The target is a putative transcriptional regulator from Bacillales. The binding site spans several of its helices and nearby loops, and the binder is a 123-residue nanobody.

Target sequence: MNKFTIDDLSKKLNISKSKLRYYEKIKLIEKIERDETNNRVYSEKDFELINLIVCMRNLGISIKEIKKYIEDSLISDYSLKQILQEHKKALEIKITEYKKYIQNIDNKIGNL

Starting nanobody: QWQLVESGGGLVQAGGSLRLSCTASGFTLSQFINGWYRQTAGNEREWVAFIFFFGDLYYADSVKGRFTISRDNAKNTVYLQMNSLKPEDTAVYYCAARQIRRSSSSSDDSYYWGQGTPVTVSS

Modelled complex:
Amino acid sequence: MNKFTIDDLSKKLNISKSKLRYYEKIKLIEKIERDETNNRVYSEKDFELINLIVCMRNLGISIKEIKKYIEDSLISDYSLKQILQEHKKALEIKITEYKKYIQNIDNKIGNL
Amino acid sequence: QWQLVESGGGLVQAGGSLRLSCTASGFTLSQFINGWYRQTAGNEREWVAFIFFFGDLYYADSVKGRFTISRDNAKNTVYLQMNSLKPEDTAVYYCAARQIRRSSSSSDDSYYWGQGTPVTVSS
């Protein structure tokens, strides 16, 4: 089975090496093996999980939420669809909230 | 009765093309990470191309630009279009599907594998 260096993952996933190290530091990714010279060695499983994490981050899902979603469950079709649906609803609520803030600011400006 | 069945292998001259197909029965391919491995005699299986959950595509460096993976969800089938074939592409090609698991899990990691379809590229 394939093994990947940190440089391989950085290039394939379009994510910086420092971000990959950070994800390990905060335990978003765990149990990364090291070779005899202490370089990180990522498995295919590590690649798959990190890919999922990067995709969720790119959709605006917080690190805290991602930790919760991957904590104790098998990542599957069902759980991923639910995660995306819930996040979409949360974003829609935020849009409504920010529109209210903009309205309130416009009102304040108009009274000056 | 989860099953993967490959087809489309054969003999082709260098520079030629082949299209491999893999059809799943008993489960829905789009709900798994799926793609292709290949194996030459005396070596471990090597990944070739994969589709991840969000539809992201990944290729081994040796095939990038020459091979294209795609999936037809209505047919529950994943394809590997192999262009500009070289003798070093000669292998048995295996379709695979697997679920993502947490890295801390002690659970079985097994892929679902097809039986393989041989590809021979003659010089």

All structures and outcomes here are computed rather than measured, so each verdict on binding is a prediction. Residues are numbered sequentially along each chain, not by an antibody scheme. Each variant is made from, and compared with, the baseline, meaning the best design so far.

Does the D109E/Y111L variant bind the target more tightly than the starting design does? No, it is predicted to bind about as tightly. In CDR3, position 109 gives up its salt bridge to target K45, while 111 only grazes the target before and after. New salt bridges from binder R98 and R102 to target E44 and E30 may offset the loss.

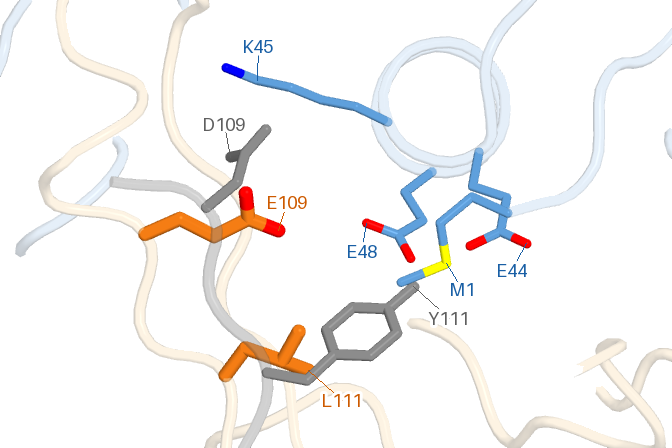
D109E/Y111L is shown near target M1, E44, K45 and E48, with old side chains gray, new ones orange and target residues blue. Here and below, any dashes link polar atoms that lie close in one sampled model; the discussion ignores those that don't recur across predictions.

How does R98L/Y111R alter the interaction with the target? The predicted interaction is diminished. Binder R98 forms a salt bridge with target E48, which leucine cannot do. That may explain the drop, but the variant cannot be placed reliably, so its contacts are unknown.

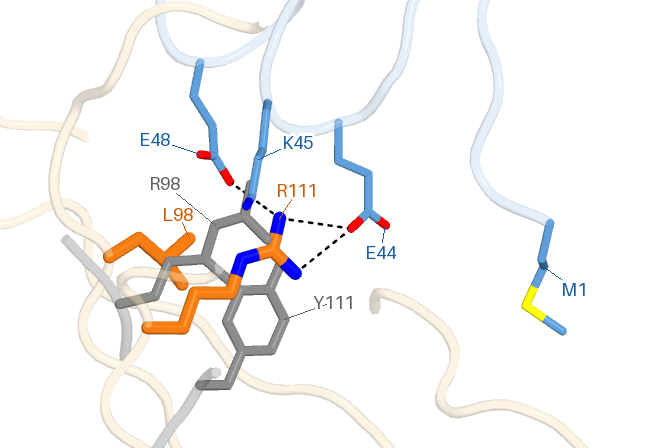
R98L/Y111R is shown with target M1, E44, K45 and E48.

If the budget covers only variants that improve binding, does Y58F/R98L qualify? It doesn't; predicted binding goes down. Besides removing the charge at 98, it deletes the hydroxyl of binder Y58, a residue that hydrogen-bonds to target N51. The pose is again uncertain. R98L is common to both setbacks, though neither isolates it.

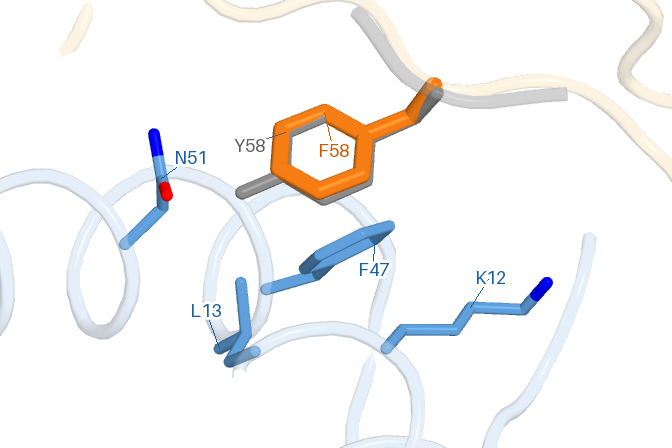
Y58F is shown with target K12, L13, F47 and N51.

What does I33T do to the binder's affinity? It raises predicted affinity greatly. In CDR1, I33 rests a purely nonpolar side chain against target E48. Threonine keeps that contact and adds a hydrogen bond, so its hydroxyl probably makes it a better neighbor for the carboxylate. Binder F50 also comes to lie against target E44. I33T joins the baseline.

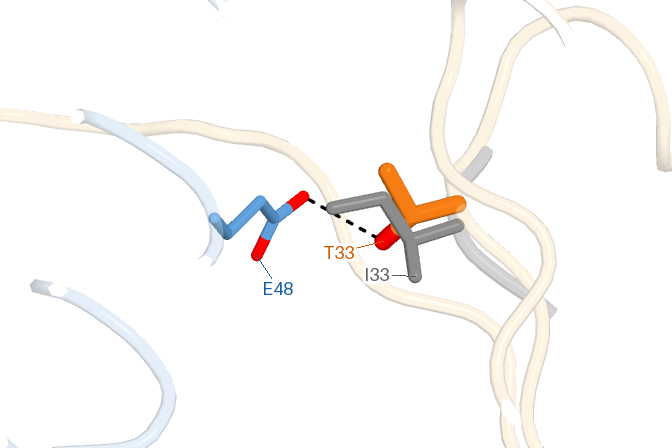
I33T is shown with target E48.

Does F53L/F54I bind more tightly than this baseline? Yes, it is predicted to, and both CDR2 mutations are kept. Position 53 moves from target D77 and L80 to I75, S76 and D77, and its backbone hydrogen-bonds to target E48. I54 retains target L52, C55 and L80 but leaves L59 and L84. The smaller side chains may let the loops seat better, since binder D56 gains a hydrogen bond to target N51, and binder I100 a backbone bond to target I75.

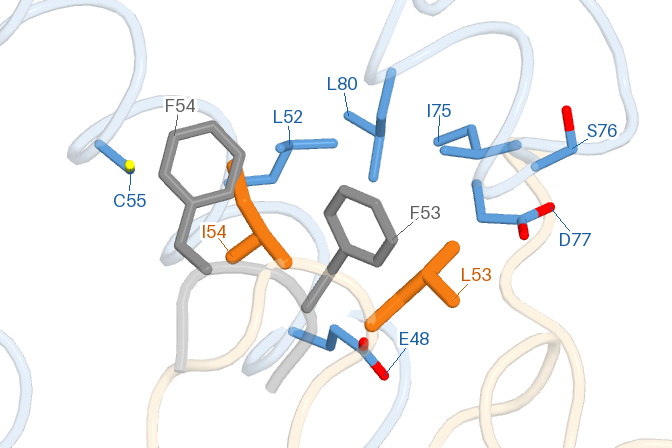
F53L/F54I is shown with target E48, L52, C55, I75, D77 and L80.

How does I54L/I100V change the interaction? The modelled interaction weakens. Position 54 loses target C55, while V100 still touches target E48 and I75 but lacks the backbone bond to I75. The bond from binder L53 to target E48 also goes. Even conservative changes in shape appear able to disturb backbone pairing.

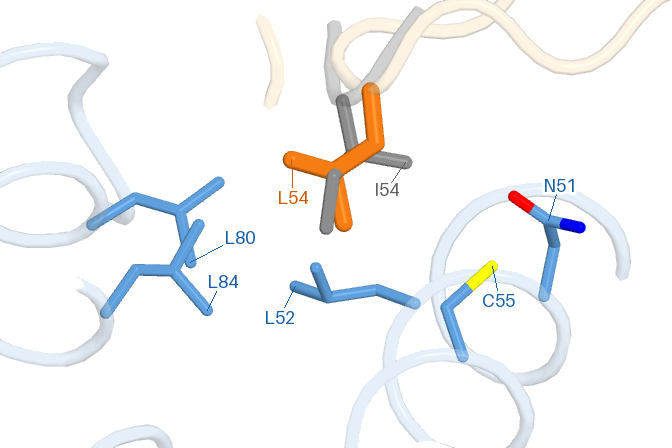
I54L is shown with target N51, L52, C55, L80 and L84.

Does L53W/I54L earn a place on a budget reserved for better binders? It doesn't; predicted binding falls sharply. W53 adds contact with target L80 and a hydrogen bond to D77 but loses its backbone bond to E48, while L54 keeps the same partners. Binder I100 and R102 lose their backbone bonds to target I75 and S73, perhaps because the bulky indole crowds CDR3.

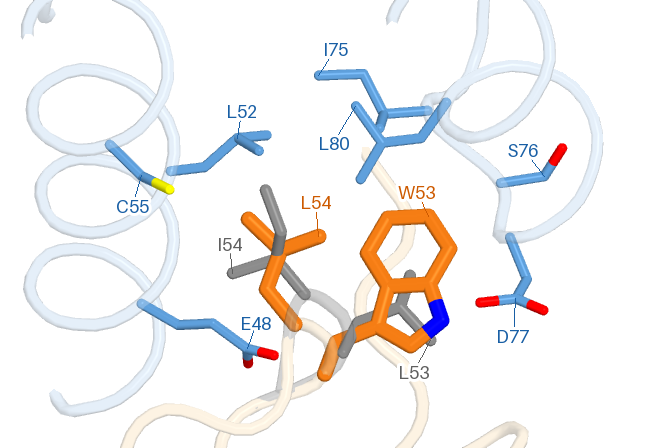
L53W/I54L is shown with target E48, L52, C55, I75, D77 and L80.

What does F52L do to affinity? It lowers predicted affinity greatly. Binder F52 lies against target F47, E48 and N51, and leucine no longer reaches F47. Binder F50 also loses target E44 and F47, suggesting that the ring at 52 supports an aromatic cluster across the interface.

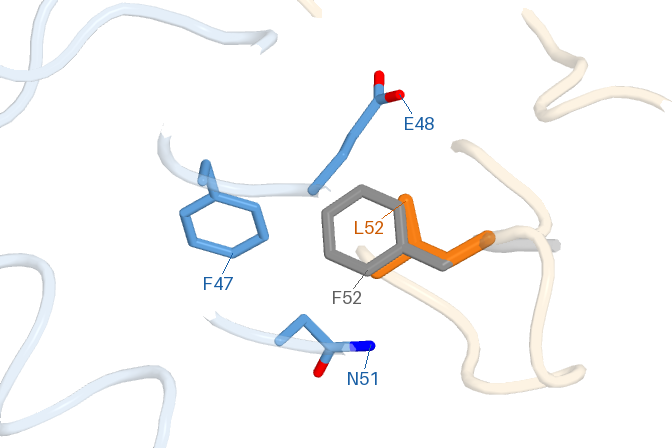
F52L is shown with target F47, E48 and N51.

Does R102L bind more tightly than the baseline? No, predicted binding is about the same. Leucine keeps contact with target I70 and adds L49 and I75, but the backbone bond to target S73 disappears, along with some packing elsewhere. Gains and losses seem to cancel, and R102 stays.

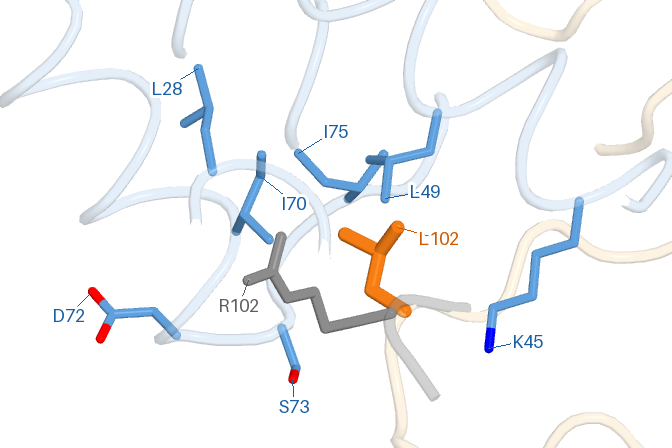
R102L is shown with target L49, I70, S73 and I75.

How does S103W/Y111L alter the interaction? The predicted interaction is enhanced, and both mutations enter the baseline. S103 only brushes target K45, whereas tryptophan spreads over target E48, L49, L52, Y69, I70 and I75. Covering this largely hydrophobic patch plausibly outweighs the losses at 111, where leucine gives up the tyrosine's contact with target M1 and hydrogen bond to target E44.

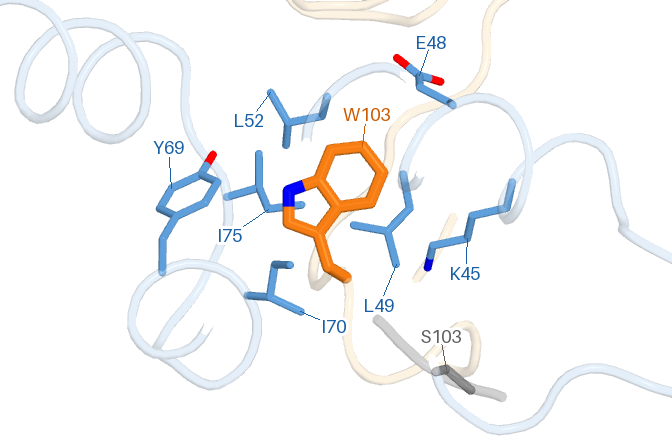
S103W is shown with target L49, L52, Y69, I70 and I75, the old binder laid onto the new pose.

With funds only for improvements, does I54F/S104M qualify? It doesn't; computed binding declines. F54 adds target L84, and position 104 trades glancing contacts with target K31 and I70 for E30. However, binder L53 loses its bond to target E48, and binder I100 leaves target I75. The larger ring may unseat its neighbors, though M104 could also contribute.

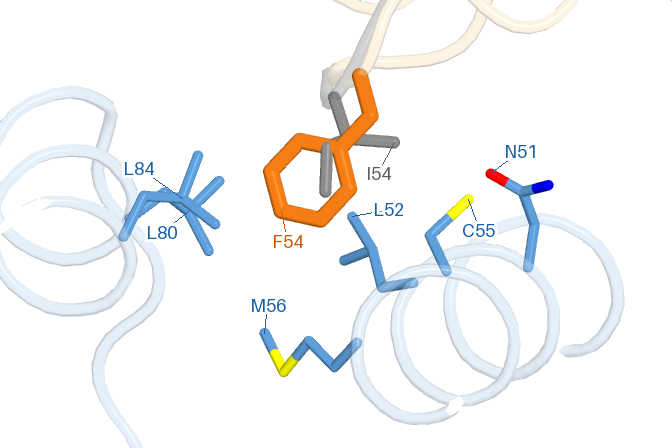
I54F is shown with target L52, C55, L80 and L84.

What does T33K/Y58V do to affinity? It lowers predicted affinity steeply, and no dependable pose emerges. Lysine could in principle pair with target E48 but may be too long for the space threonine fills. Valine probably cannot replace the tyrosine's reach across target K12, L13, F47 and N51. Either mutation could be responsible.

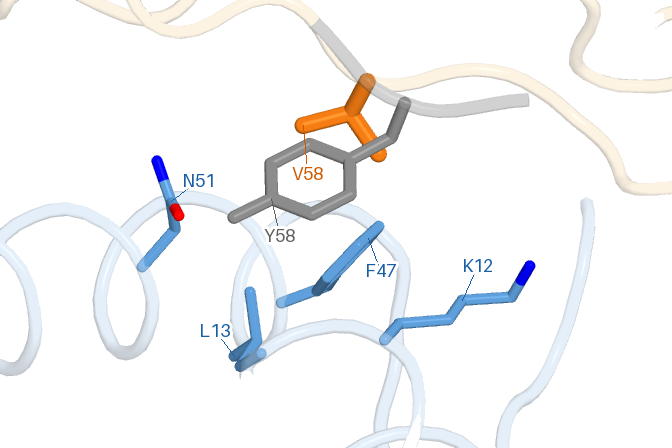
Y58V is shown with target K12, L13, F47 and N51.

Does Q31H/F52N bind more tightly than the baseline? No, it is predicted to bind far less tightly. H31 turns a faint contact with target D77 into a hydrogen bond. N52 bonds to target N51 but gives up the ring's packing against F47, E48 and N51, and the binder shifts. The new polar bonds apparently cannot make up for the lost aromatic surface.

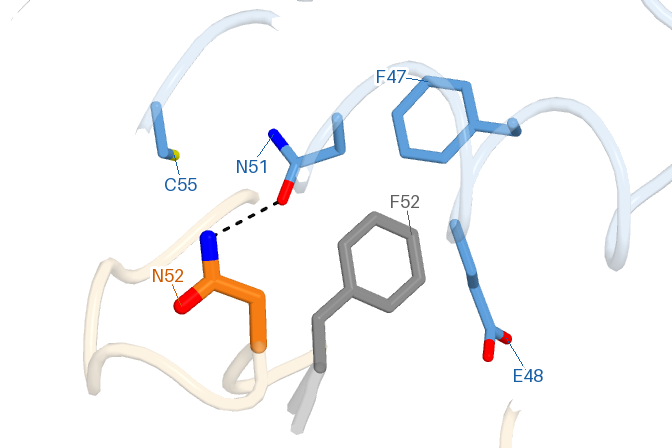
F52N is shown with target F47, E48, N51 and C55.

How does F52L/Y58H affect the interaction? The computed interaction is greatly diminished. In a shifted pose, L52 keeps the phenylalanine's partners, but H58 touches only target F47, losing K12, L13 and N51. As with F52L alone, binder F50 separates from target E44 and F47, again suggesting a disrupted aromatic cluster.

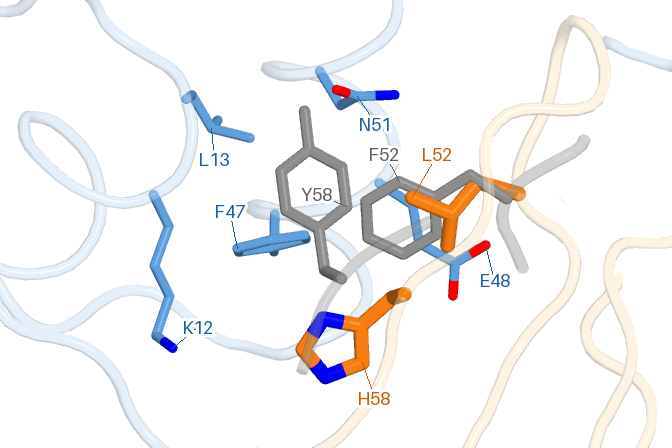
F52L/Y58H is shown with target K12, L13, F47, E48 and N51.

Is I54E worth funding if only better binding counts? It isn't; predicted binding drops heavily. Binder I54 sits among target L52, C55 and L80, where burying a carboxylate would likely be costly. The variant has no trustworthy pose against which to check that explanation.

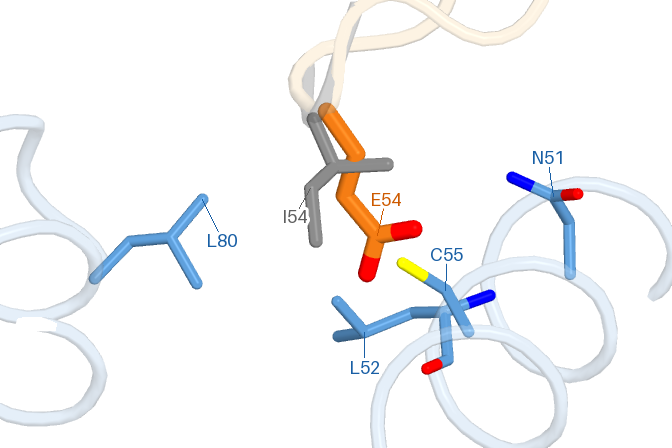
I54E is shown with target N51, L52, C55 and L80, the variant laid onto the earlier design's pose.

What does W103S do to affinity? It lowers predicted affinity. Serine abandons the patch around target L49, Y69 and I75 for a light touch on K45, and binder R101 loses its backbone bond to target I75. Because L111 remains, this reversal isolates the tryptophan's contribution.

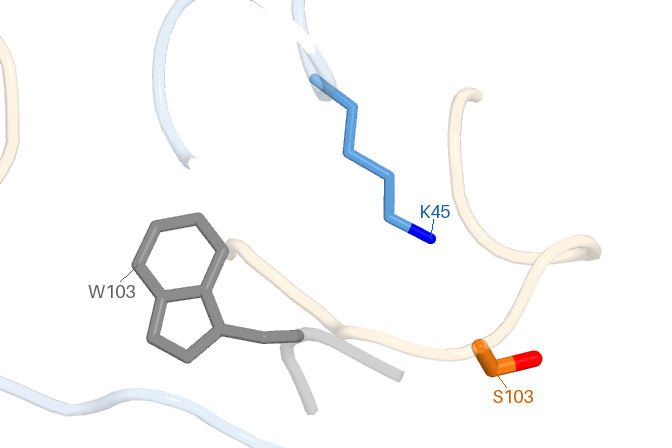
W103S is shown with target K45, the old binder laid onto the new pose.

Does R102K bind more tightly than the baseline? No, about as tightly, by prediction. Both residues touch target L74 and bond to target K45 through their backbone, so arginine's particular headgroup seems dispensable. The baseline is unchanged.

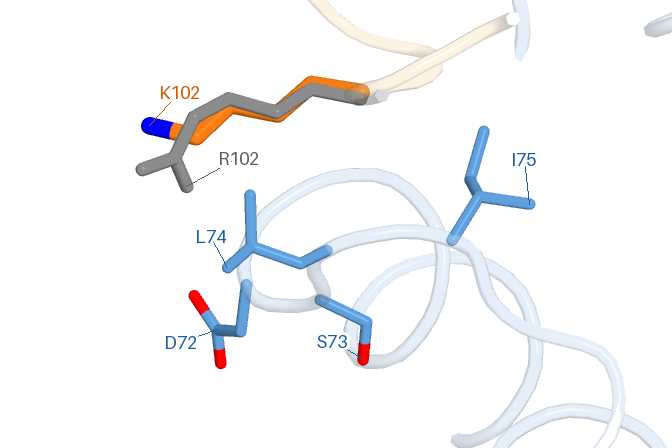
R102K is shown with target D72, S73, L74 and I75.

How does D56Q alter the interaction? The predicted interaction is diminished. Glutamine touches target N51 and C55 but loses aspartate's hydrogen bond to N51, and binder R102 and S106 lose their bonds to target K45. The shorter, charged side chain probably meets N51 with better geometry.

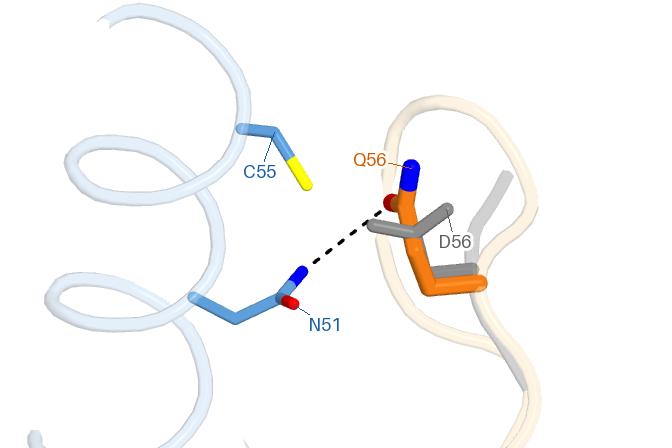
D56Q is shown with target N51 and C55.

The best design in the series carries I33T/F53L/F54I/S103W/Y111L and is predicted to bind far better than the start, with a confidently modelled interface.

Final nanobody: QWQLVESGGGLVQAGGSLRLSCTASGFTLSQFTNGWYRQTAGNEREWVAFIFLIGDLYYADSVKGRFTISRDNAKNTVYLQMNSLKPEDTAVYYCAARQIRRWSSSSDDSLYWGQGTPVTVSS

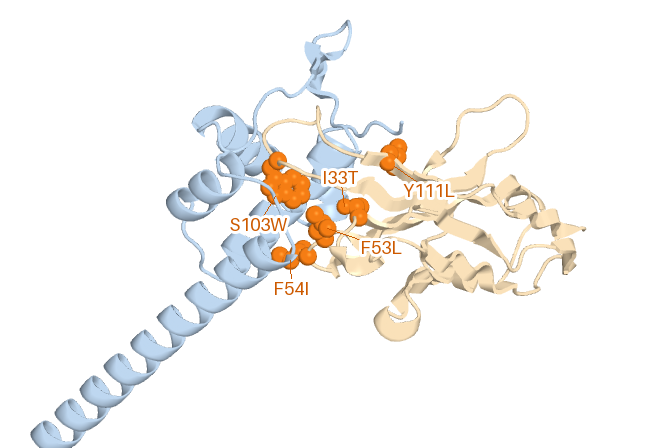
The final complex is shown with the target pale blue, the binder pale orange and side chains that differ from the start as orange spheres.

Against this target, the predictions favor an aromatic core of binder F50, F52 and Y58 around target F47, with short hydrogen-bonding partners nearby: T33 for target E48 and D56 for target N51. They favor medium aliphatic residues at binder 53 and 54, judged as a pair, and tryptophan at 103 to cover the patch around target L49, Y69 and I75. Binder position 102 is tolerant, accepting arginine, lysine or leucine.

The predictions argue against removing the rings at 52 and 103, placing an acid at 54, or using glutamine at 56. On the weaker evidence of paired mutations, they also favor keeping binder Y58 and R98 and avoiding extra bulk at 53 and 54, where added contacts come with the loss of backbone hydrogen bonds.